# Fitting a helical minibinder to a STAS/SEC14 domain

A site rich in aromatic and aliphatic side chains poses a problem of shape: a binder must cover bulky, oily groups without crowding them or stranding its own polar atoms away from water. The target here, a bacterial STAS/SEC14 domain-containing protein, presents such a surface, mostly on helices.

Target sequence: MIEIIANQPDNILAFTAHGQVTGEDYESVLIPAVEAKLKEHRKIRLLYHLDNDFSGFDAKALWDDTKVGFQHLTAWAKIAVVSNNKWILGATKFFGFIWPCPVKVFDNNHLLEANEWLKA

Starting 80-residue minibinder: SQQEIDEALYARLPARIRELLEELIDLLIAVKHGQGDAHAHADRIGELMSDAAVEMIEAGVNEAAKRAVTMHILRSLEAN

Predicted starting complex, target first:
């Protein structure tokens, strides 16, 4: 399940993931929200929080995440990922190197710090 | 063409980097088609991404080669 985190500056889009994240979560929540923000802003900042009860992605969600990331490669201004998951750390290291925008990972105890970093 | 330039830059990457990226691409294609165990794939994808990042940083991969890697991955996933 994916929820939008309210009360963010207009150029920041923030999500929290709980339990299993599905292709429907991406297609019904995440992707429409990204597309809507990009109609109003040339570049956006992303906070992606994988909460302590996050159990993983299904195959469709993992593919949809890959696709949306690459489709909007130049539209990401900053990305903060908040997770304790080991494979997310590897993914963040890779995309932090390969992509032209800053990408940073924070552990789940530092959600507020991640949000402040995105605002800076 | 830019595609030809990107593929030439990709082909010139050190062999170890290309091996890691090709295994990564194969796993991403498997995920796209719902093949295998999603949790096992995610764990291995994370390991490959970490290892590839380390190798590319140590090799001094420049901005043009980073773009070539990105476009090669995207094209491979779209074609398969």
């Amino acid at each position: 399940m994916i929820e939008i985190i309210a009360n963010q500056p207009d150029n920041i889009l923030a999500f929290t993931a709980h339990g299993q994240v599905t292709g429907e979560d991406y297609e019904s929540v995440l992707i429409p929200a990204v597309e809507a923000k990009l109609k109003e802003h040339r570049k956006i900042r992303l906070l992606y929080h994988l909460d302590n009860d996050f159990s993983g992605f299904d195959a469709k969600a993992l593919w949809d995440d890959t696709k949306v990331g690459f489709q909007h490669l130049t539209a990401w201004a900053k990305i903060a990922v908040v997770s304790n998951n080991k494979w997310i750390l590897g993914a963040t290291k890779f995309f932090g190197f390969i992509w032209p925008c800053p990408v940073k990972v924070f552990d789940n105890n530092h959600l507020l710090e991640a949000n402040e970093w995105l605002k800076a | 063409s830019q595609q030809e330039i990107d593929e030439a830059l990709y082909a010139r990457l050190p062999a170890r980097i290309r091996e890691l990226l090709e295994e990564l691409i194969d796993l991403l294609i498997a995920v796209k088609h719902g093949q295998g165990d999603a949790h096992a794939h995610a764990d291995r994808i994370g390991e490959l991404m970490s290892d590839a990042a380390v190798e590319m940083i140590e090799a001094g991969v420049n901005e043009a080669a980073k773009r070539a890697v990105t476009m090669h991955i995207l094209r491979s996933l779209e074609a398969n």

All structures and binding effects described here are computed predictions, not laboratory measurements. Each round makes one or two swaps in the incumbent, the best design so far, and only an improvement is carried forward.

## Round 1: A30E+I57Q

A30E+I57Q enters as a predicted regression from the incumbent. Binder position 30, on helix 2, has no lasting target contact as alanine or glutamate. On helix 3, Gln57 rests against target Phe97, as Ile57 does. A polar amide may suit that ring less well than a hydrocarbon, but the paired swaps cannot be judged separately.

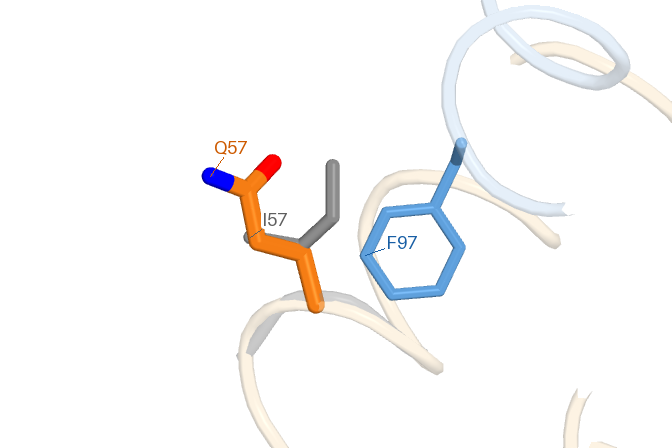
I57Q beside target Phe97, with the old side chain gray, the new one orange and the target blue. Each close-up shows one of several predicted models, with close polar atoms joined by dashes; the description keeps to bonds found in a majority of the models.

## Round 2: L21W+L24Y

Under L21W+L24Y, the interface is predicted to become much weaker. On the binder's helix 2, Leu21 lies against target Phe94, and Leu24 just grazes that ring. The variant has no reliable bound arrangement. Larger aromatics may overfill this space, though either swap could be responsible.

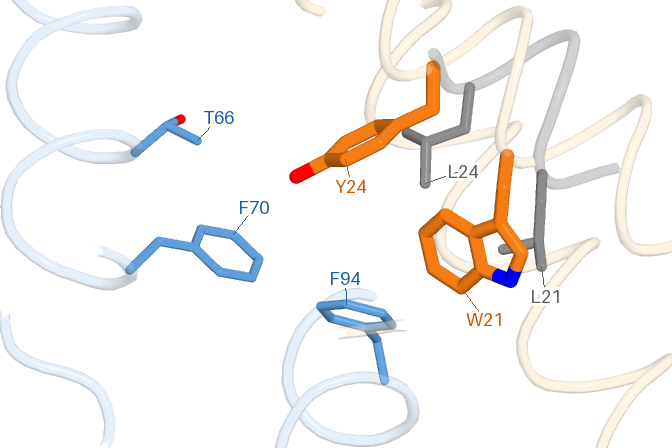
L21W+L24Y with target Thr66, Phe70 and Phe94.

## Round 3: K32L

With K32L in place, the modelled binder appears to underperform the incumbent. Lysine and leucine at this helix 2 position both meet target Trp63, so the contacts leave the loss unexplained. Possibly lysine's long chain and positive charge suit the electron-rich indole better.

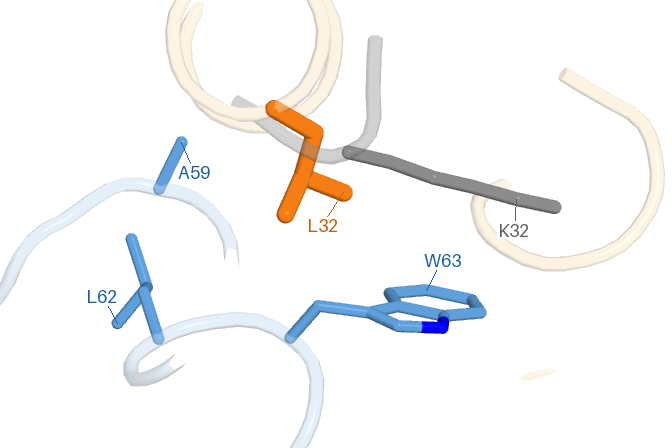
K32L with target Ala59, Leu62 and Trp63.

## Round 4: I73E

The predicted effect of I73E on binding is strongly negative. Binder Ile73, on helix 4, nestles against target Phe70 and Phe94; with glutamate there, the binder cannot be placed with confidence. The likely cost is stripping water from a carboxylate among rings that offer it no compensating partner.

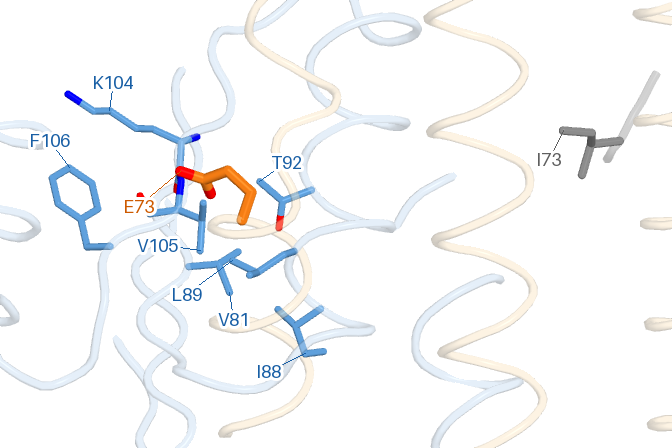
I73E, overlaid on the earlier design's pose, with target Val81, Ile88, Leu89, Thr92, Lys104, Val105 and Phe106.

## Round 5: S50L+K66Y

S50L+K66Y is flagged for a large predicted loss of affinity. Binder Ser50, on helix 3, hydrogen-bonds to target Lys93. Binder Lys66, on helix 4, lies along target Phe97 and Ile98 and hydrogen-bonds to the Phe97 backbone. Replacing both leaves the docking uncertain, perhaps through lost polar bonds, added bulk or both.

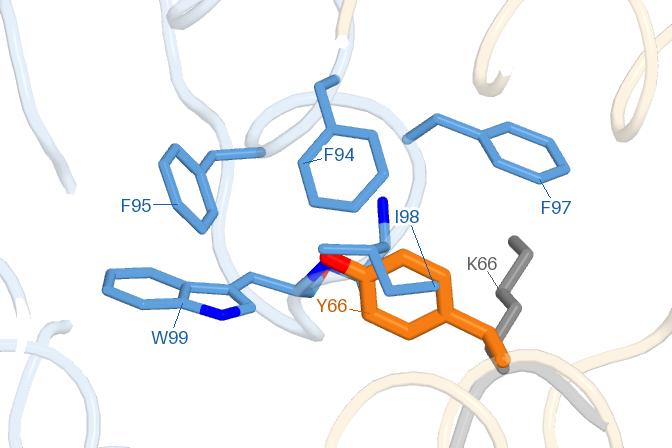
K66Y, overlaid on the earlier design's pose, with target Phe94, Phe95, Phe97, Ile98 and Trp99.

## Round 6: L28S+T70F

L28S+T70F registers as a steep computed regression from the incumbent. Binder Leu28, on helix 2, only brushes target Thr66, while binder Thr70, on helix 4, meets target Phe70 and Leu73. No dependable complex emerges after the swaps. Serine might loosen the binder's own packing, or the new ring might crowd the interface.

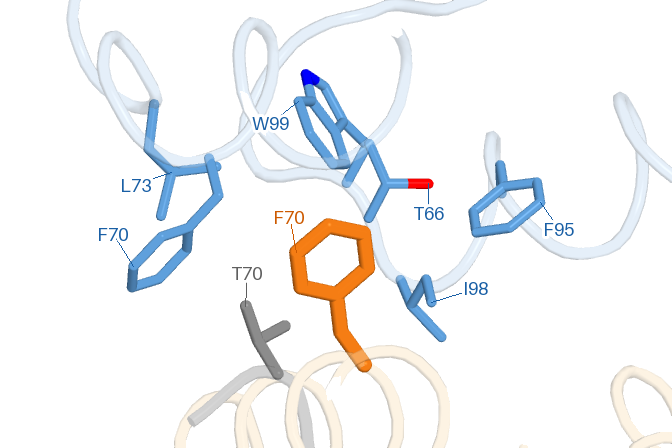
T70F with target Thr66, Phe70, Leu73, Phe95, Ile98 and Trp99.

## Round 7: S50Q+A53D

Under S50Q+A53D, the interface is expected to weaken greatly. On the binder's helix 3, Ser50 hydrogen-bonds to target Lys93, and Ala53 tucks against target Lys93 and Phe94. The variant finds no convincing placement. Although aspartate can pair with lysine, a charge pressed against the phenylalanine may be costly; glutamine's share is unknown.

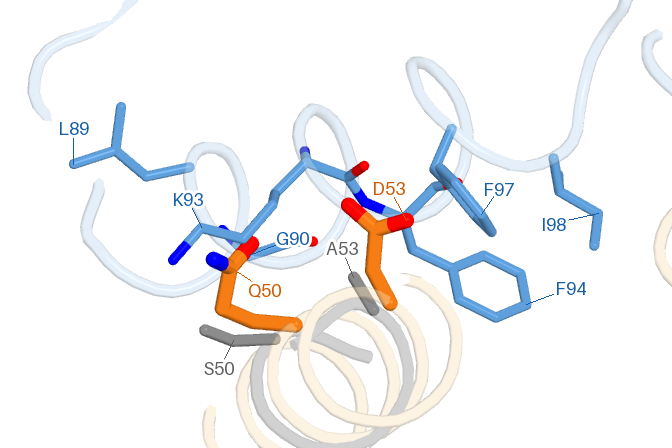
S50Q+A53D, overlaid on the earlier design's pose, with target residues including Lys93, Phe94 and Phe97.

## Round 8: A42L+I57T

With A42L+I57T in place, the binder is predicted to fall far short of the incumbent. On its helix 3, Ala42 sits against target Trp87 and Ile57 against target Phe97. The variant's position is too uncertain to read contacts from. Leucine may be too large for the first spot, or threonine too small and polar for the second.

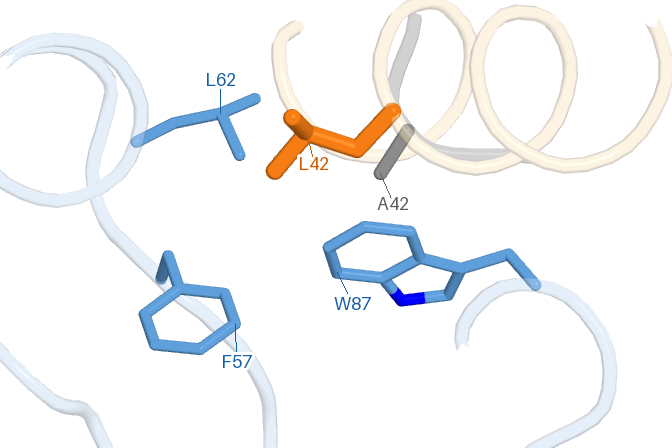
A42L, overlaid on the earlier design's pose, with target Phe57, Leu62 and Trp87.

## Round 9: D43E

The computed effect of D43E on binding is positive. Both acids at this helix 3 position only skim target Trp87, so no new contact explains the gain. Glutamate keeps the charge and generally favors helices more than aspartate does, which may steady the binder. D43E is carried forward.

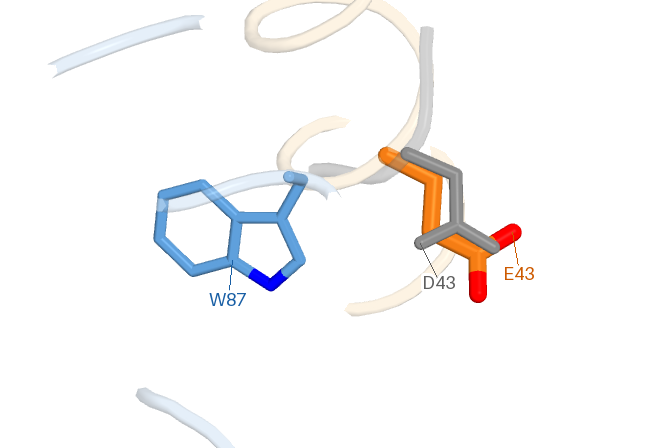
D43E beside target Trp87.

## Round 10: I57L

I57L draws a flag for a predicted affinity loss. Binder Leu57 still meets target Phe97, but on helix 4, binder Leu74 loses its contact with target Phe70. Since leucine and isoleucine are equally large and similarly oily, the position of the branch may influence how the whole binder seats.

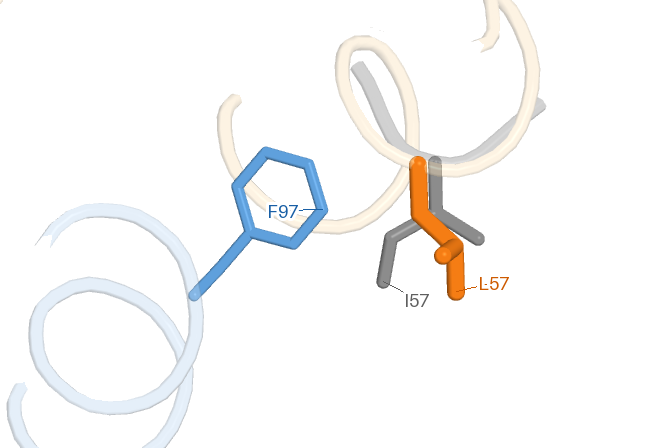
I57L beside target Phe97.

## Round 11: S50M+T70M

S50M+T70M comes in as a predicted step back from the incumbent. Binder Met50 trades serine's hydrogen bond for packing against target Leu89, Gly90 and Lys93. Binder Met70 keeps target Leu73, leaves target Phe70 and reaches target Ile98, Trp99 and Pro100. The wider reach may not repay the lost interactions and the cost of immobilizing flexible side chains.

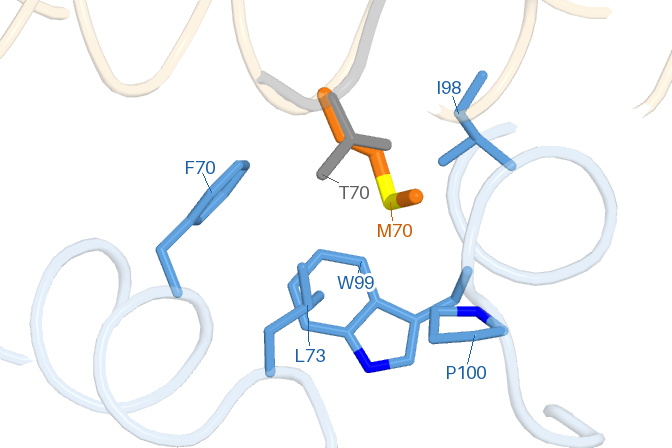
T70M with target Phe70, Leu73, Ile98, Trp99 and Pro100.

## Round 12: L74K

Under L74K, the interface is predicted to become much stronger. Leucine at this helix 4 position offers only nonpolar contact with target Phe70. Lysine preserves that contact and adds a hydrogen bond to the same residue's backbone. Its methylene chain plausibly stands in for leucine while its amino group reaches the carbonyl oxygen. L74K joins D43E in the incumbent.

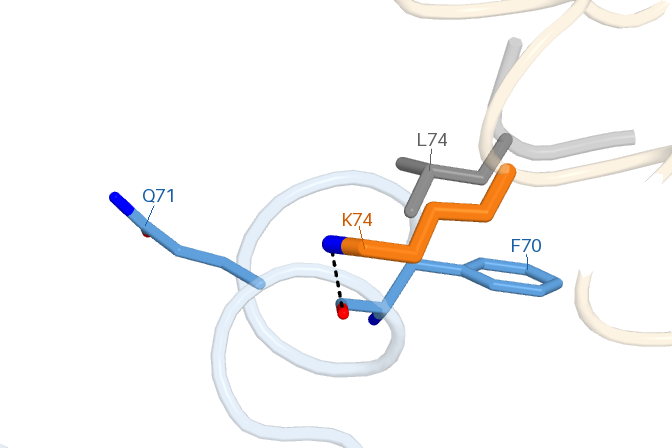
L74K with target Phe70 and Gln71.

## Round 13: A38Q

With A38Q in place, the modelled binder appears to trail the incumbent. Alanine and glutamine at this helix 3 position both touch target Asp58 and Ala59, where a loop meets a helix, and binder Leu77 gains contact with target Phe70. These contacts do not explain the decline; perhaps the amide gives up water without finding a partner.

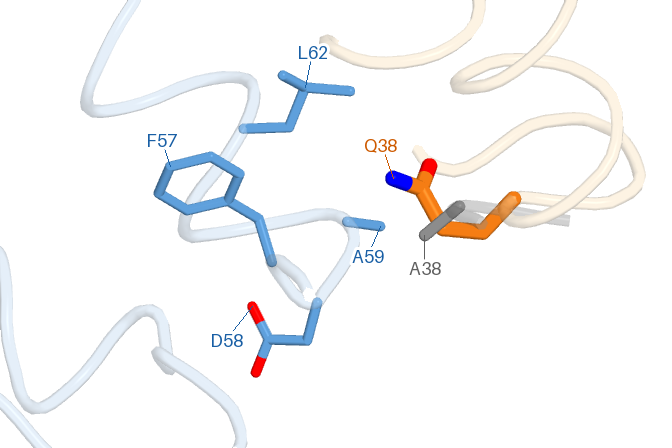
A38Q with target Phe57, Asp58, Ala59 and Leu62.

## Round 14: M56W+V61T

The expected effect of M56W+V61T on binding is sharply negative. Binder Met56, on helix 3, spans target Phe94, Phe97 and Ile98, whereas tryptophan misses Phe94. In the following binder loop, Thr61 loses valine's hold on target Phe97. Binder Ser50 also loses its hydrogen bond, and binder Thr70 shifts from target Leu73 to Ile98. Together the swaps seem to unsettle the fit around the target's rings.

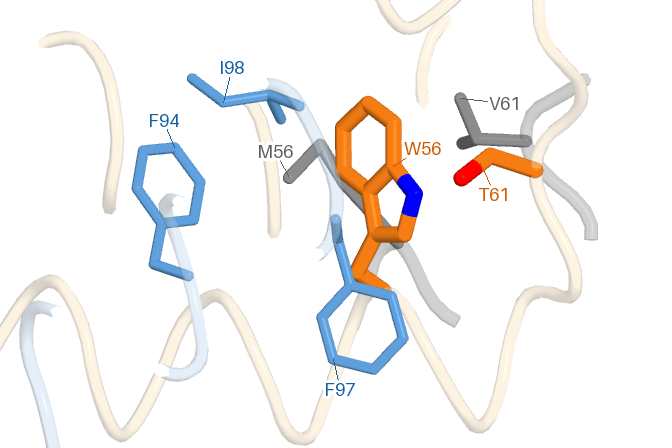
M56W+V61T with target Phe94, Phe97 and Ile98.

## Round 15: A42V

The flag on A42V is a computed loss of affinity. Valine retains alanine's contact with target Trp87, while distant binder Thr70 moves from target Leu73 to Ile98. Extra bulk against the indole may nudge the binder out of place, a reading consistent with the earlier A42L+I57T result.

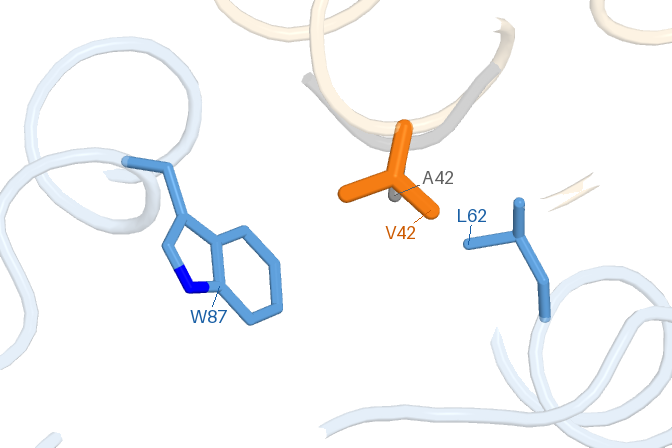
A42V with target Leu62 and Trp87.

## Round 16: L21W+K66L

L21W+K66L enters as a major predicted regression from the incumbent. Binder Leu21 normally meets target Phe94, and binder Lys66 supplies packing and a backbone hydrogen bond around target Phe97. The variant yields no trustworthy complex. Tryptophan may be too bulky, or leucine a poor substitute for lysine's reach, but neither swap is tested alone.

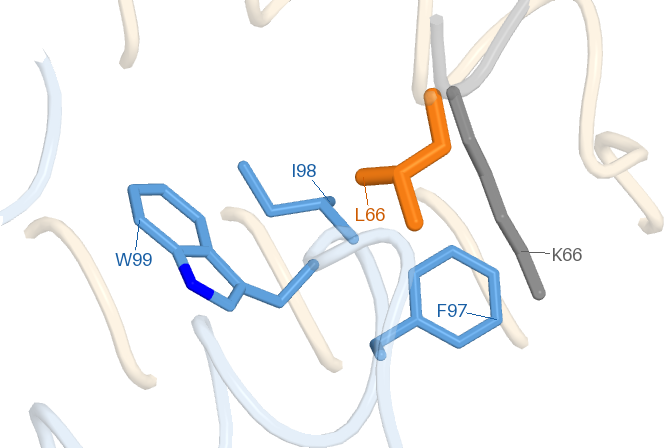
K66L, overlaid on the earlier design's pose, with target Phe97, Ile98 and Trp99.

## Round 17: G46Q+K66Y

Under G46Q+K66Y, the modelled interface becomes far weaker. Binder Gly46, on helix 3, lightly touches target Trp87, Gly90 and Ala91, where glutamine may lack room. Tyrosine again replaces the binder lysine that bonds to target Phe97. The binding geometry is unresolved, and either change could account for it.

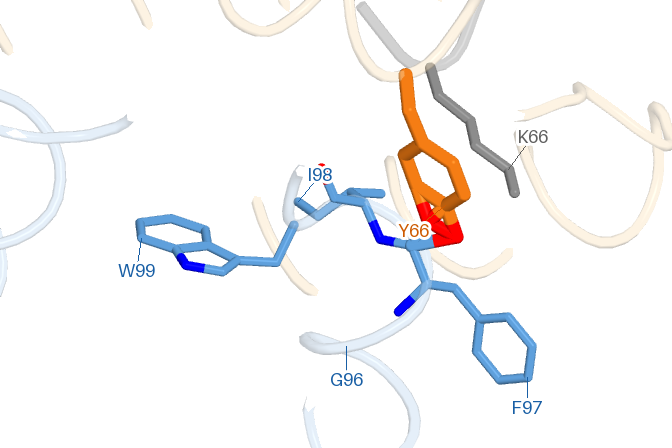
K66Y with target Gly96, Phe97, Ile98 and Trp99.

## Round 18: A38V+M49G

With A38V+M49G in place, the binder is predicted to outbind the incumbent. Binder Val38 keeps target Asp58 and Ala59 and adds nonpolar contact with target Leu62. Further along helix 3, Gly49 surrenders methionine's packing against target Ala91, Phe94 and Phe95, merely grazing target Gly90 and Phe94.

Elsewhere, binder Val69 gains contact with target Ile98 and binder Leu77 with target Phe70, while binder Ser50 and Lys66 lose their hydrogen bonds. The binder may be settling into a better overall fit, though neither swap can claim the credit alone. Both are carried forward.

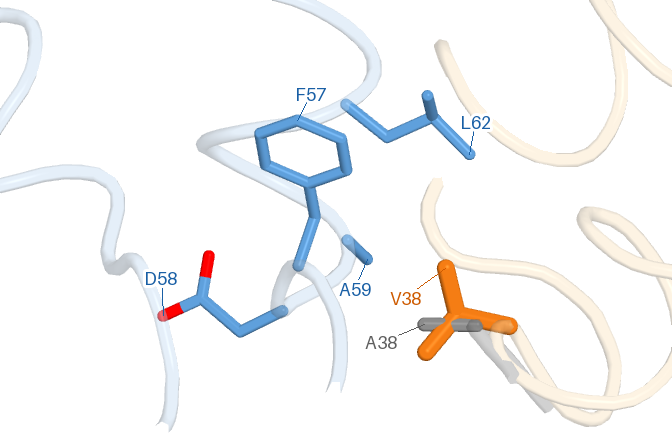
A38V with target Phe57, Asp58, Ala59 and Leu62.

## Round 19: G49V

The predicted effect of G49V on binding is heavily negative. Valine presses on target Phe94, which glycine only brushes, and binder Ala42 gains a backbone hydrogen bond to target Trp87. However, binder Val38 loses target Asp58 and Leu62, and binder Ala53 loses target Lys93. Valine branches close to the backbone and may prop the helix away, where glycine takes no room and methionine can bend aside.

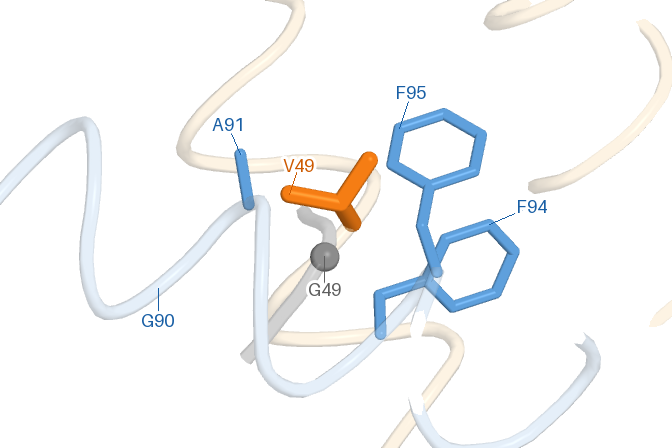
G49V with target Gly90, Ala91, Phe94 and Phe95.

## The final design: A38V+D43E+M49G+L74K

The best design overall is the incumbent from round 18. It is predicted to bind far better than the start, and its interface is modelled with confidence.

Final sequence: SQQEIDEALYARLPARIRELLEELIDLLIAVKHGQGDVHAHAERIGELGSDAAVEMIEAGVNEAAKRAVTMHIKRSLEAN

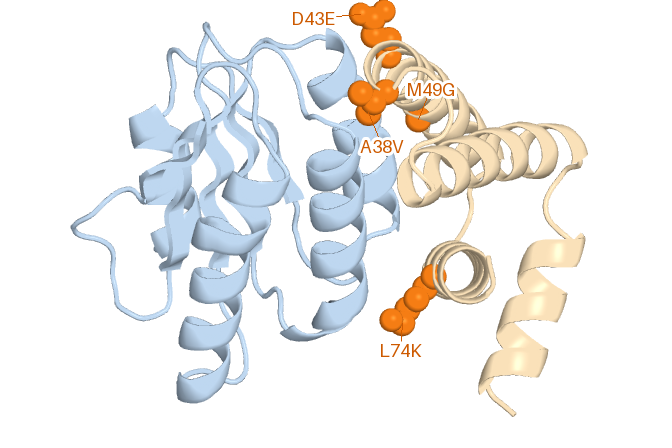
The whole final complex, with the target pale blue, the binder pale orange and the side chains that differ from the start as orange spheres.

## What this target wants from a binder

The predictions favor a closely fitted nonpolar surface over target Phe94, Phe97 and Ile98, supplied by binder Leu21, Leu24, Ala52, Ala53, Met56, Ile57, Val61, Val69 and Ile73. Binder Val31, Val38 and Leu77 extend that cover across target Leu62, Trp63 and Phe70.

They also favor side chains that combine packing with a polar group. The clearest is binder Lys74, which touches target Phe70 and bonds to its backbone. Binder Lys32 lies against target Trp63, binder Lys66 against target Phe97 and Ile98, and binder Thr70 meets target Leu73 while bonding to the backbone of target Ile98.

Along the binder's helix 3, the preferred pattern is small residues facing the target: Ala42, Gly46 and, in company with Val38, Gly49. Glutamate is preferred to aspartate at position 43.

On the evidence of single swaps, the predictions disfavor an acid at binder position 73, valine at 42 or 49, glutamine at 38, and leucine at 32 or 57. Aromatics at binder positions 21, 24, 56, 66 and 70 also look risky, although that evidence comes only from paired swaps.